# Nanobody side chains at a helical MazG surface

The target was the MazG nucleotide pyrophosphohydrolase domain-containing protein of *Turicibacter sanguinis*.

Target sequence: MLDRESYICKQAVEVFGKDTQLLMYFGEAGELAQAISKDKRGFKDKANIAEEIADVEIMLEQLKHIYKCHYAVE

Starting nanobody, numbered sequentially along its chain: DVQLQASGGGSVQAGGSLRLSCVASQNIEDATTVGWYRQVPGSQRERVALIVRTTIFYAGSVEGRFTISRDNAKNSIYLQMNNLKPEDSAVYYCRARYLYHYWGQGTQVTVSS

Here is the predicted structure of the unmutated complex.
């Protein structure tokens, strides 16, 4: 995770609030699950997998700020 | 809020070239993912080219003919389309992920035989 992305993720939690960003995480986690399901069913799409993983990584960085656990998971 | 302005579409003969541009209202360097999609009426949007951070992906049907690029200084995303074919005809949309996914309004590409 780039330092710039981490700073922006912290700002997102502060501006939009914890509950809003938690709901976004549920959405992004679902998108990744769907992408993996399609891959297992033979619909190979490396670009989609990479995009959905990156989307979830952004949300996970926000979870670290929400739960104040950045050091525990580094 | 982010706005994306796509341009560069038009009509061209098969074998020709076009360059699509997409200008962002916020610093494009802050976008984690940028890409170009296309849609023919009655079909789902198809991913054409994607940059995830620094890694580039292309649809198999355009690989070797299309090139996506990002110019942070001009706050823009480009799609260079070479050796165009009639099946490349579609409305092309740029997309970028900042905190949210944002779409441009689309630009029509028409390739004649």
């Amino acid at each position: 995770m780039l330092d710039r992305e981490s700073y922006i993720c912290k700002q997102a939690v502060e501006v939009f609030g914890k509950d809003t960003q938690l709901l976004m995480y549920f959405g992004e986690a679902g998108e990744l699950a769907q992408a993996i399901s399609k891959d297992k069913r033979g619909f190979k799409d490396k670009a989609n997998i990479a995009e959905e993983i990156a989307d979830v990584e952004i949300m996970l960085e926000q979870l670290k700020h929400i739960y104040k656990c950045h050091y525990a998971v580094e | 809020d982010v706005q994306l302005q796509a341009s560069g579409g038009g009509s061209v003969q098969a074998g020709g070239s076009l360059r699509l541009s997409c200008v962002a209202s916020q610093n494009i360097e802050d976008a984690t993912t940028v890409g170009w999609y296309r849609q023919v009426p009655g079909s789902q949007r198809e991913r054409v080219a994607l940059i995830v951070r620094t890694t580039i992906f292309y649809a198999g049907s355009v690989e070797g003919r299309f090139t996506i690029s990002r110019d942070n200084a001009k706050n823009s995303i480009y799609l260079q389309m070479n050796n165009l074919k009639p099946e490349d005809s579609a409305v092309y949309y740029c997309r970028a992920r900042y905190l949210y996914h944002y779409w441009g309004q689309g630009t029509q590409v028409t390739v004649s035989s």

All structures and outcomes here were computed, not measured, by predicting each complex and scoring its interface.

## CDR2 and CDR1 along the target helices

The first mutant changed the binder's phenylalanine 57 to tryptophan, in CDR2, and it underperformed the starting design in silico. Phe57 had rested against target Lys46, Ala47 and Ala50. The larger ring may have fitted poorly there, but the mutant could not be modelled reliably enough to tell.

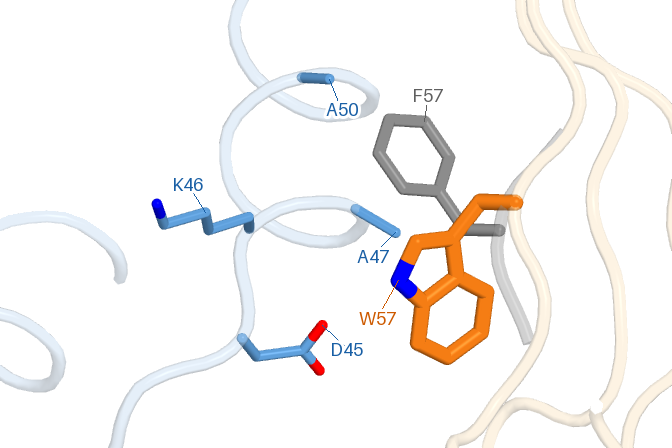
Phenylalanine 57 to tryptophan near target Lys46, Ala47 and Ala50, with the old side chain gray, the new one orange and target residues blue. These views use one predicted model apiece and draw its polar contacts as dashes; the text follows the consensus of the predictions, so the two can differ.

Changing arginine 53 to phenylalanine, also in CDR2, was expected to hurt the starting design badly. Arg53 had formed salt bridges with target Glu5 and Glu57. No trustworthy structure emerged, but an uncharged ring cannot pair with carboxylates in that way, which probably accounted for the loss.

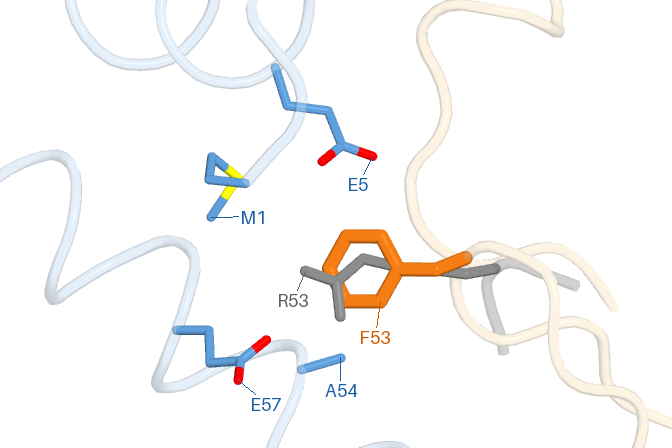
Arginine 53 to phenylalanine, with target Glu5, Ala54 and Glu57.

In CDR1, the replacement of threonine 32 to tyrosine outperformed the start in silico. Threonine had touched only target Ile58, whereas tyrosine lay across Ala54, Asp55 and Ile58 and hydrogen-bonded to Asp55. A broad ring with a polar tip apparently suited this mixed surface, even though hydrogen bonds from binder Tyr37 to target Glu51 and from binder His101 to target Asp55 disappeared. This mutant became the current lead.

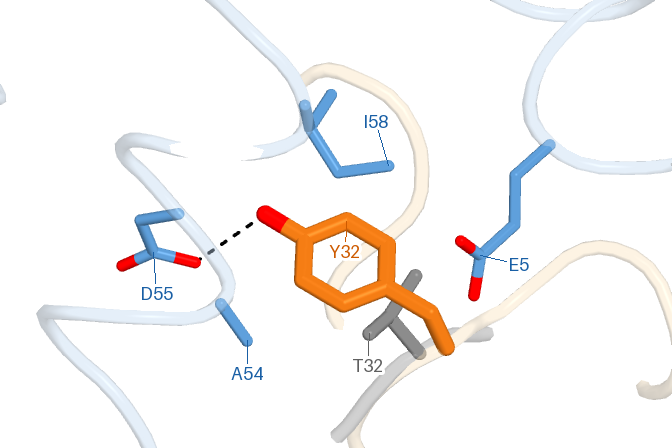
Threonine 32 to tyrosine, with target Ala54, Asp55 and Ile58.

## Around target Glu51 and Asp55

Changing arginine 97 to lysine, in CDR3, came out about level by the score, so the current lead kept arginine. Arg97 had bridged target Glu28 and Asp55, while lysine paired with Glu51 and Asp55. Among other shifts, binder Arg95 lost its salt bridge to target Glu51 and binder Tyr37 regained its hydrogen bond. The retained positive charge seemed to redistribute contacts without a net gain.

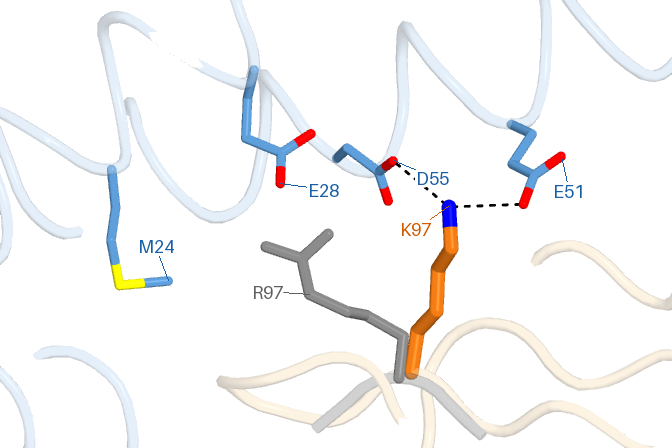
Arginine 97 to lysine, with target Glu28, Glu51 and Asp55.

The CDR2 replacement of valine 52 to threonine was far inferior to the current lead by the score. Valine had sat against target Ala50 and Glu51, and the mutant had no dependable placement. Since threonine has nearly the same shape, the cost may have come from putting a hydroxyl where a methyl group had been sheltered from water.

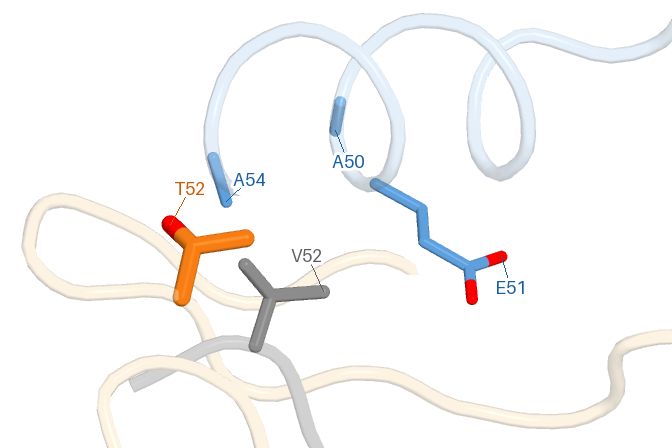
Valine 52 to threonine, with target Ala50, Glu51 and Ala54.

A mutant taking the binder's tyrosine 32 to asparagine underperformed the current lead in silico. Its structure was too uncertain for contacts to be read. Asparagine can form hydrogen bonds, but it was probably too small to cover target Ala54, Asp55 and Ile58 as the ring had.

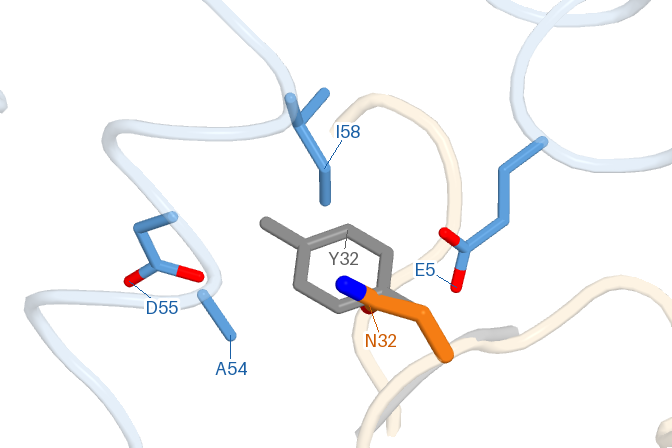
Tyrosine 32 to asparagine, with target Ala54, Asp55 and Ile58.

Changing tyrosine 32 to valine was expected to hurt as well. Valine touched target Glu5 and Ile58 but gave up Ala54 and the hydrogen bond to Asp55. A small hydrophobic group beside Ile58 seemed insufficient, despite the return of binder Tyr37's hydrogen bond.

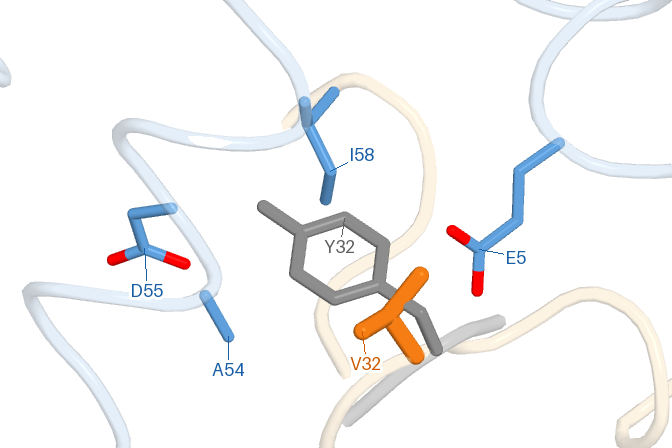
Tyrosine 32 to valine, with target Glu5, Asp55 and Ile58.

The replacement of tyrosine 32 to lysine was inferior by the score, and the current lead kept tyrosine. Lysine still met target Ala54 and Ile58, but traded Asp55 for salt bridges with Glu5 and Glu57. Those glutamates were already partners of binder Arg53, so another positive charge may have added too little to repay the loss of the ring.

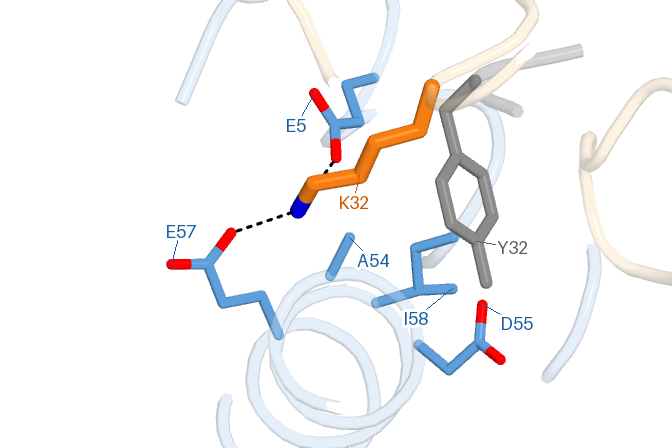
Tyrosine 32 to lysine, with target Glu5, Asp55 and Glu57.

Next door in CDR1, changing threonine 33 to lysine underperformed in silico. Lysine preserved threonine's contact with target Glu51 and added salt bridges to Glu51 and Asp55. However, binder Leu50, Val52 and Arg53 lost packing against target Ala47, Ala50 and Glu5, respectively. The new charge pairs may have come at the price of a looser CDR2.

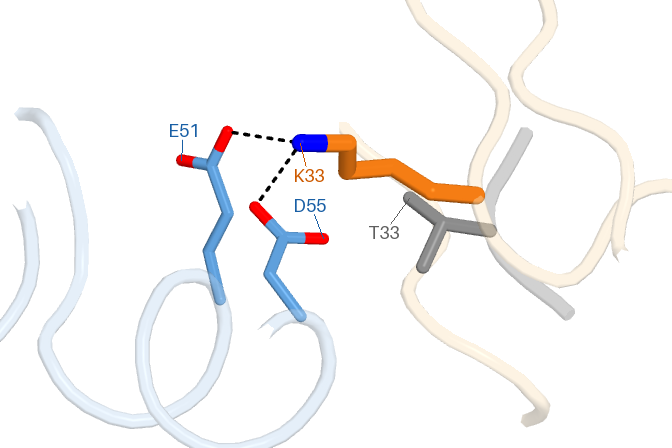
Threonine 33 to lysine, with target Glu51 and Asp55.

## The nonpolar patches at target Ala47 and Ala12

Changing the binder's phenylalanine 57 to leucine was expected to hurt the current lead. Phenylalanine had spanned target Lys46, Ala47 and Ala50, but leucine reached only Ala47. Binder Thr33 and Val52 also lost touch with target Glu51. Hydrophobicity alone did not appear to substitute for a flat ring.

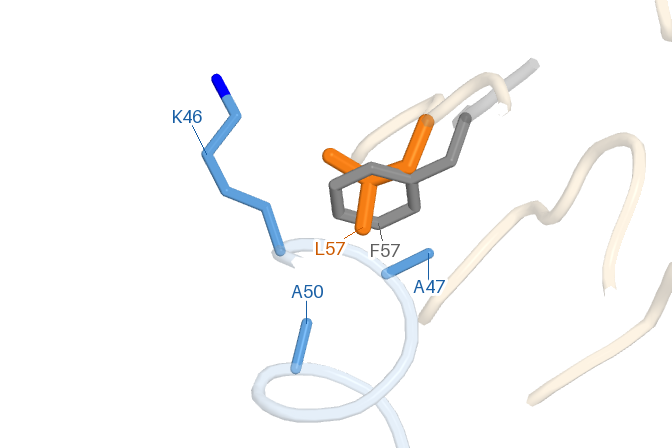
Phenylalanine 57 to leucine, with target Lys46, Ala47 and Ala50.

In CDR3, the replacement of leucine 99 to aspartate proved inferior by the score. Leucine had nestled among target Ile8, Ala12 and Phe16, of which aspartate retained only Ala12. A carboxylate is costly to remove from water, and this nonpolar patch probably offered little in return.

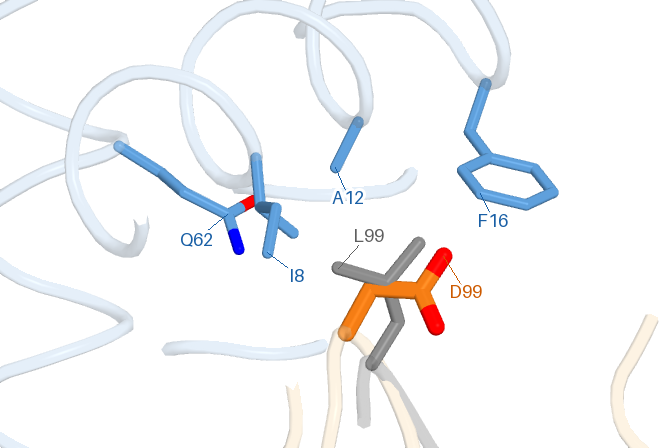
Leucine 99 to aspartate, with target Ile8, Ala12 and Phe16.

Changing phenylalanine 57 to tryptophan, now in the current lead with Tyr32, again underperformed in silico. Tryptophan only grazed target Ala47 and missed Lys46 and Ala50. Binder Val52 also lost target Ala50, although framework Arg47 of the binder gained a salt bridge to target Glu52. Together with the leucine mutant, this suggested a site sensitive to both size and shape.

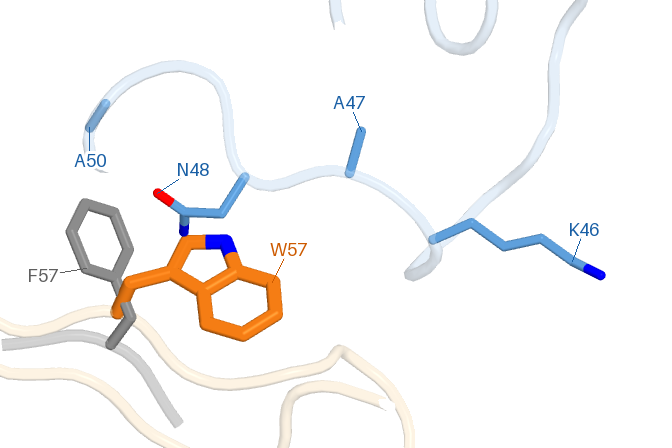
Phenylalanine 57 to tryptophan, with target Lys46, Ala47, Asn48 and Ala50.

## CDR3 and its neighbouring loops

A double mutant changed leucine 50 to methionine in CDR2 and histidine 101 to arginine in CDR3. It was superior by the score and became the current lead. Methionine kept leucine's contacts with target Ala47 and Glu51. Histidine had only brushed target Glu51 and Asp55, whereas arginine formed salt bridges with Glu28, Glu31, Glu52 and Asp55. A long, positively charged side chain plausibly suited this acidic cluster, but neither replacement was tested alone, so the credit could not be assigned.

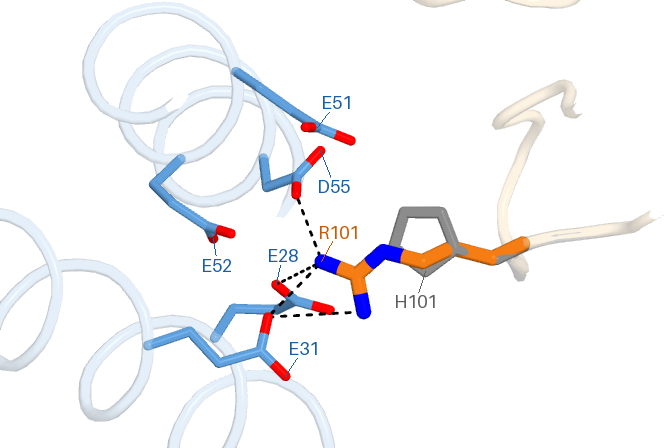
Histidine 101 to arginine, with target Glu28, Glu31, Glu52 and Asp55.

Changing aspartate 30 to lysine in CDR1, together with leucine 99 to lysine in CDR3, greatly underperformed the current lead in silico. Binder Lys30 still touched target Ile8 but lost aspartate's salt bridge to Arg4. Binder Lys99 left target Ile8 and Ala12 for Phe16 and Met24. Repulsion near Arg4, a charge on nonpolar surface, or both could have been responsible.

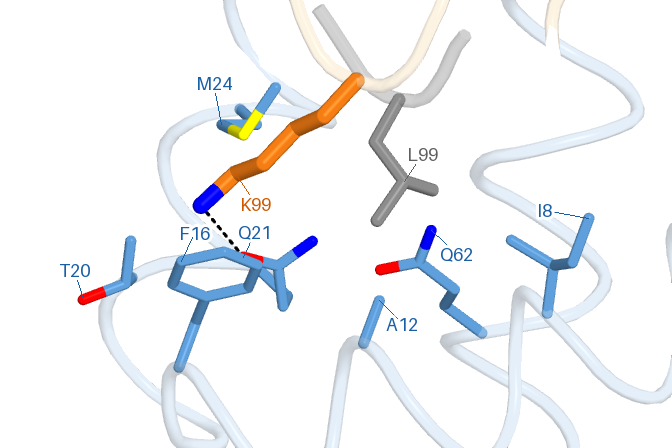
Leucine 99 to lysine, with target Ile8, Ala12, Phe16 and Met24.

The replacement of arginine 97 to lysine, repeated in a binder now carrying Met50 and Arg101, was expected to hurt. As before, lysine kept target Asp55 and exchanged Glu28 for Glu51, while binder Glu29 this time gained a salt bridge to target Arg4. The contacts did not clearly explain why a once neutral replacement had become costly, but its effect evidently depended on the surrounding sequence.

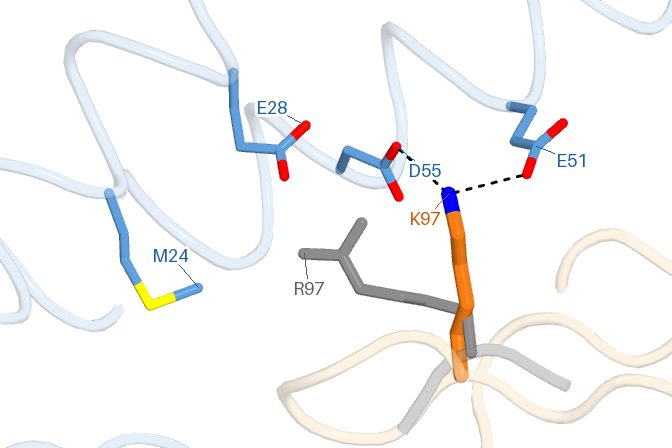
Arginine 97 to lysine, with target Met24, Glu28, Glu51 and Asp55.

Another mutant paired tyrosine 32 to phenylalanine in CDR1 with arginine 95 to lysine in CDR3, and it was far inferior by the score. Lacking the hydroxyl, Phe32 made no hydrogen bond to target Asp55 and lay against Glu5 and Ile58, away from Ala54. Lys95 kept the salt bridge to target Glu51, and the binder's framework gained polar contacts. The missing hydroxyl was a plausible cause, although its effect could not be separated from that of the lysine.

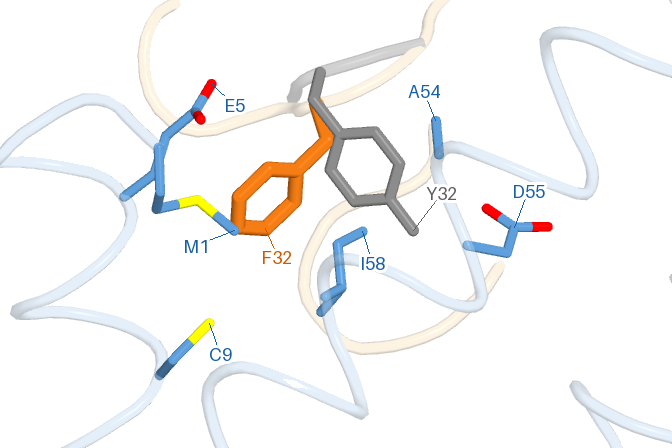
Tyrosine 32 to phenylalanine, with target Glu5, Ala54, Asp55 and Ile58.

Changing the binder's tyrosine 32 to arginine was expected to hurt severely, and the prediction settled on no reliable arrangement. As with lysine, positive charge seemed a poor substitute for tyrosine's fit over target Ala54, Asp55 and Ile58, despite the acidic surroundings.

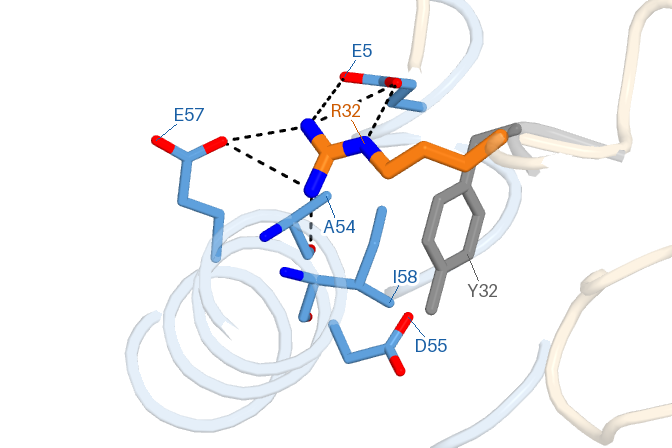
Tyrosine 32 to arginine, with target Glu5, Asp55, Glu57 and Ile58.

The CDR3 replacement of leucine 99 to isoleucine outperformed the current lead in silico and was carried forward. Isoleucine held on to target Ile8 and Ala12 and also reached Met24, while binder Tyr100 gained a hydrogen bond to target Gln21. Moving the side chain's branch point apparently improved the fit while preserving its nonpolar character.

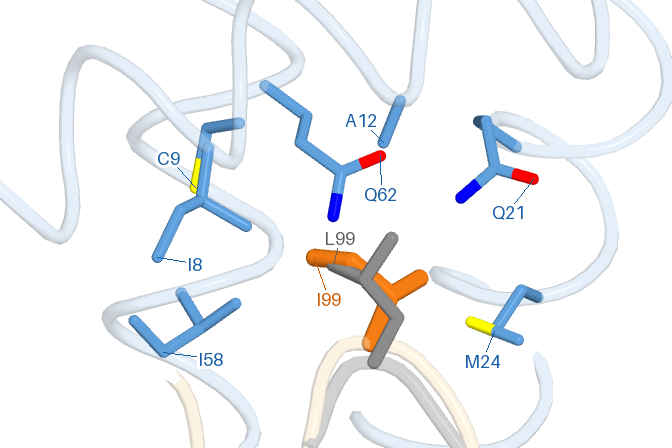
Leucine 99 to isoleucine, with target Ile8, Ala12, Gln21 and Met24.

In the same loop, changing arginine 95 to serine was inferior to the current lead by the score. The salt bridge to target Glu51 vanished, and serine found no lasting partner on the target. Binder Arg47 and Arg101 paired with Glu51 instead, and Arg101 let go of target Glu28 and Glu31. By occupying Glu51, Arg95 may have left Arg101 free to reach those other glutamates.

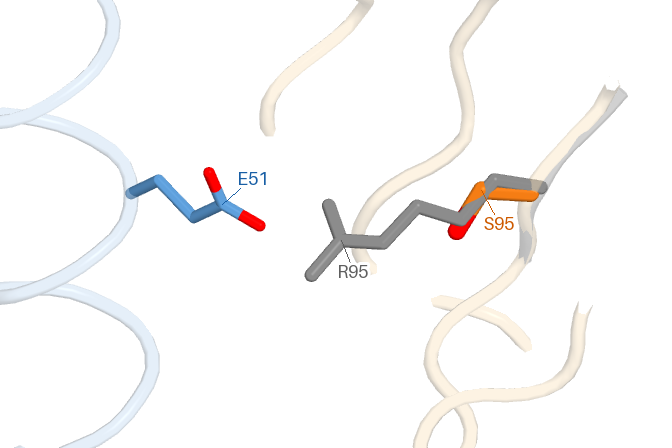
Arginine 95 to serine, with target Glu51.

## The interface as a whole

The best design combined threonine 32 to tyrosine, leucine 50 to methionine, leucine 99 to isoleucine and histidine 101 to arginine. It far outperformed the start in silico, and its interface was predicted with moderate confidence.

Final nanobody: DVQLQASGGGSVQAGGSLRLSCVASQNIEDAYTVGWYRQVPGSQRERVAMIVRTTIFYAGSVEGRFTISRDNAKNSIYLQMNNLKPEDSAVYYCRARYIYRYWGQGTQVTVSS

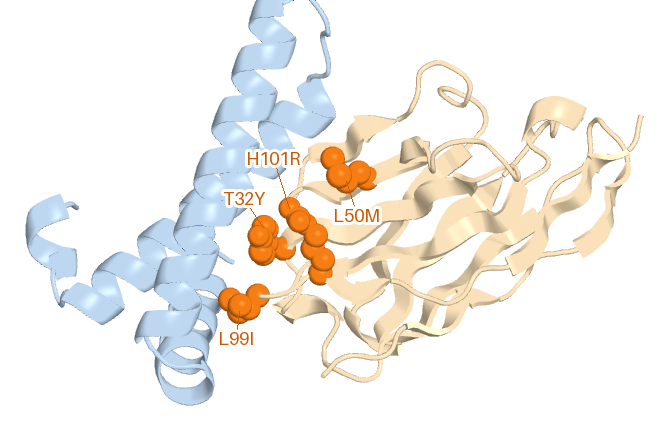
The final complex, with the target pale blue, the binder pale orange and side chains that differ from the start as orange spheres.

The predictions favored a binder that met the target's acidic helices with well-placed arginines. Binder Arg53 paired with target Glu5 and Glu57, Arg95 with target Glu51, and Arg97 with target Glu28 and Asp55. Binder Arg101, introduced together with Met50, reached target Glu28, Glu31 and Asp55. The charges were reversed at binder Asp30, which faced target Arg4.

Between these charges, the predictions favored closely fitting, uncharged side chains. On the binder, that meant tyrosine at 32 to cover target Ala54 and Ile58 while bonding to Asp55, valine at 52, phenylalanine at 57 over target Ala47 and Ala50, and isoleucine at 99 against target Ile8, Ala12 and Met24.

They disfavored removing the positive charge at binder positions 53 or 95, adding polarity at 52, resizing the side chain at 57, shrinking it at 32, or placing charge at 32, 33 or 99. Even on this acidic surface, extra salt bridges were not expected to help when they displaced well-fitted packing.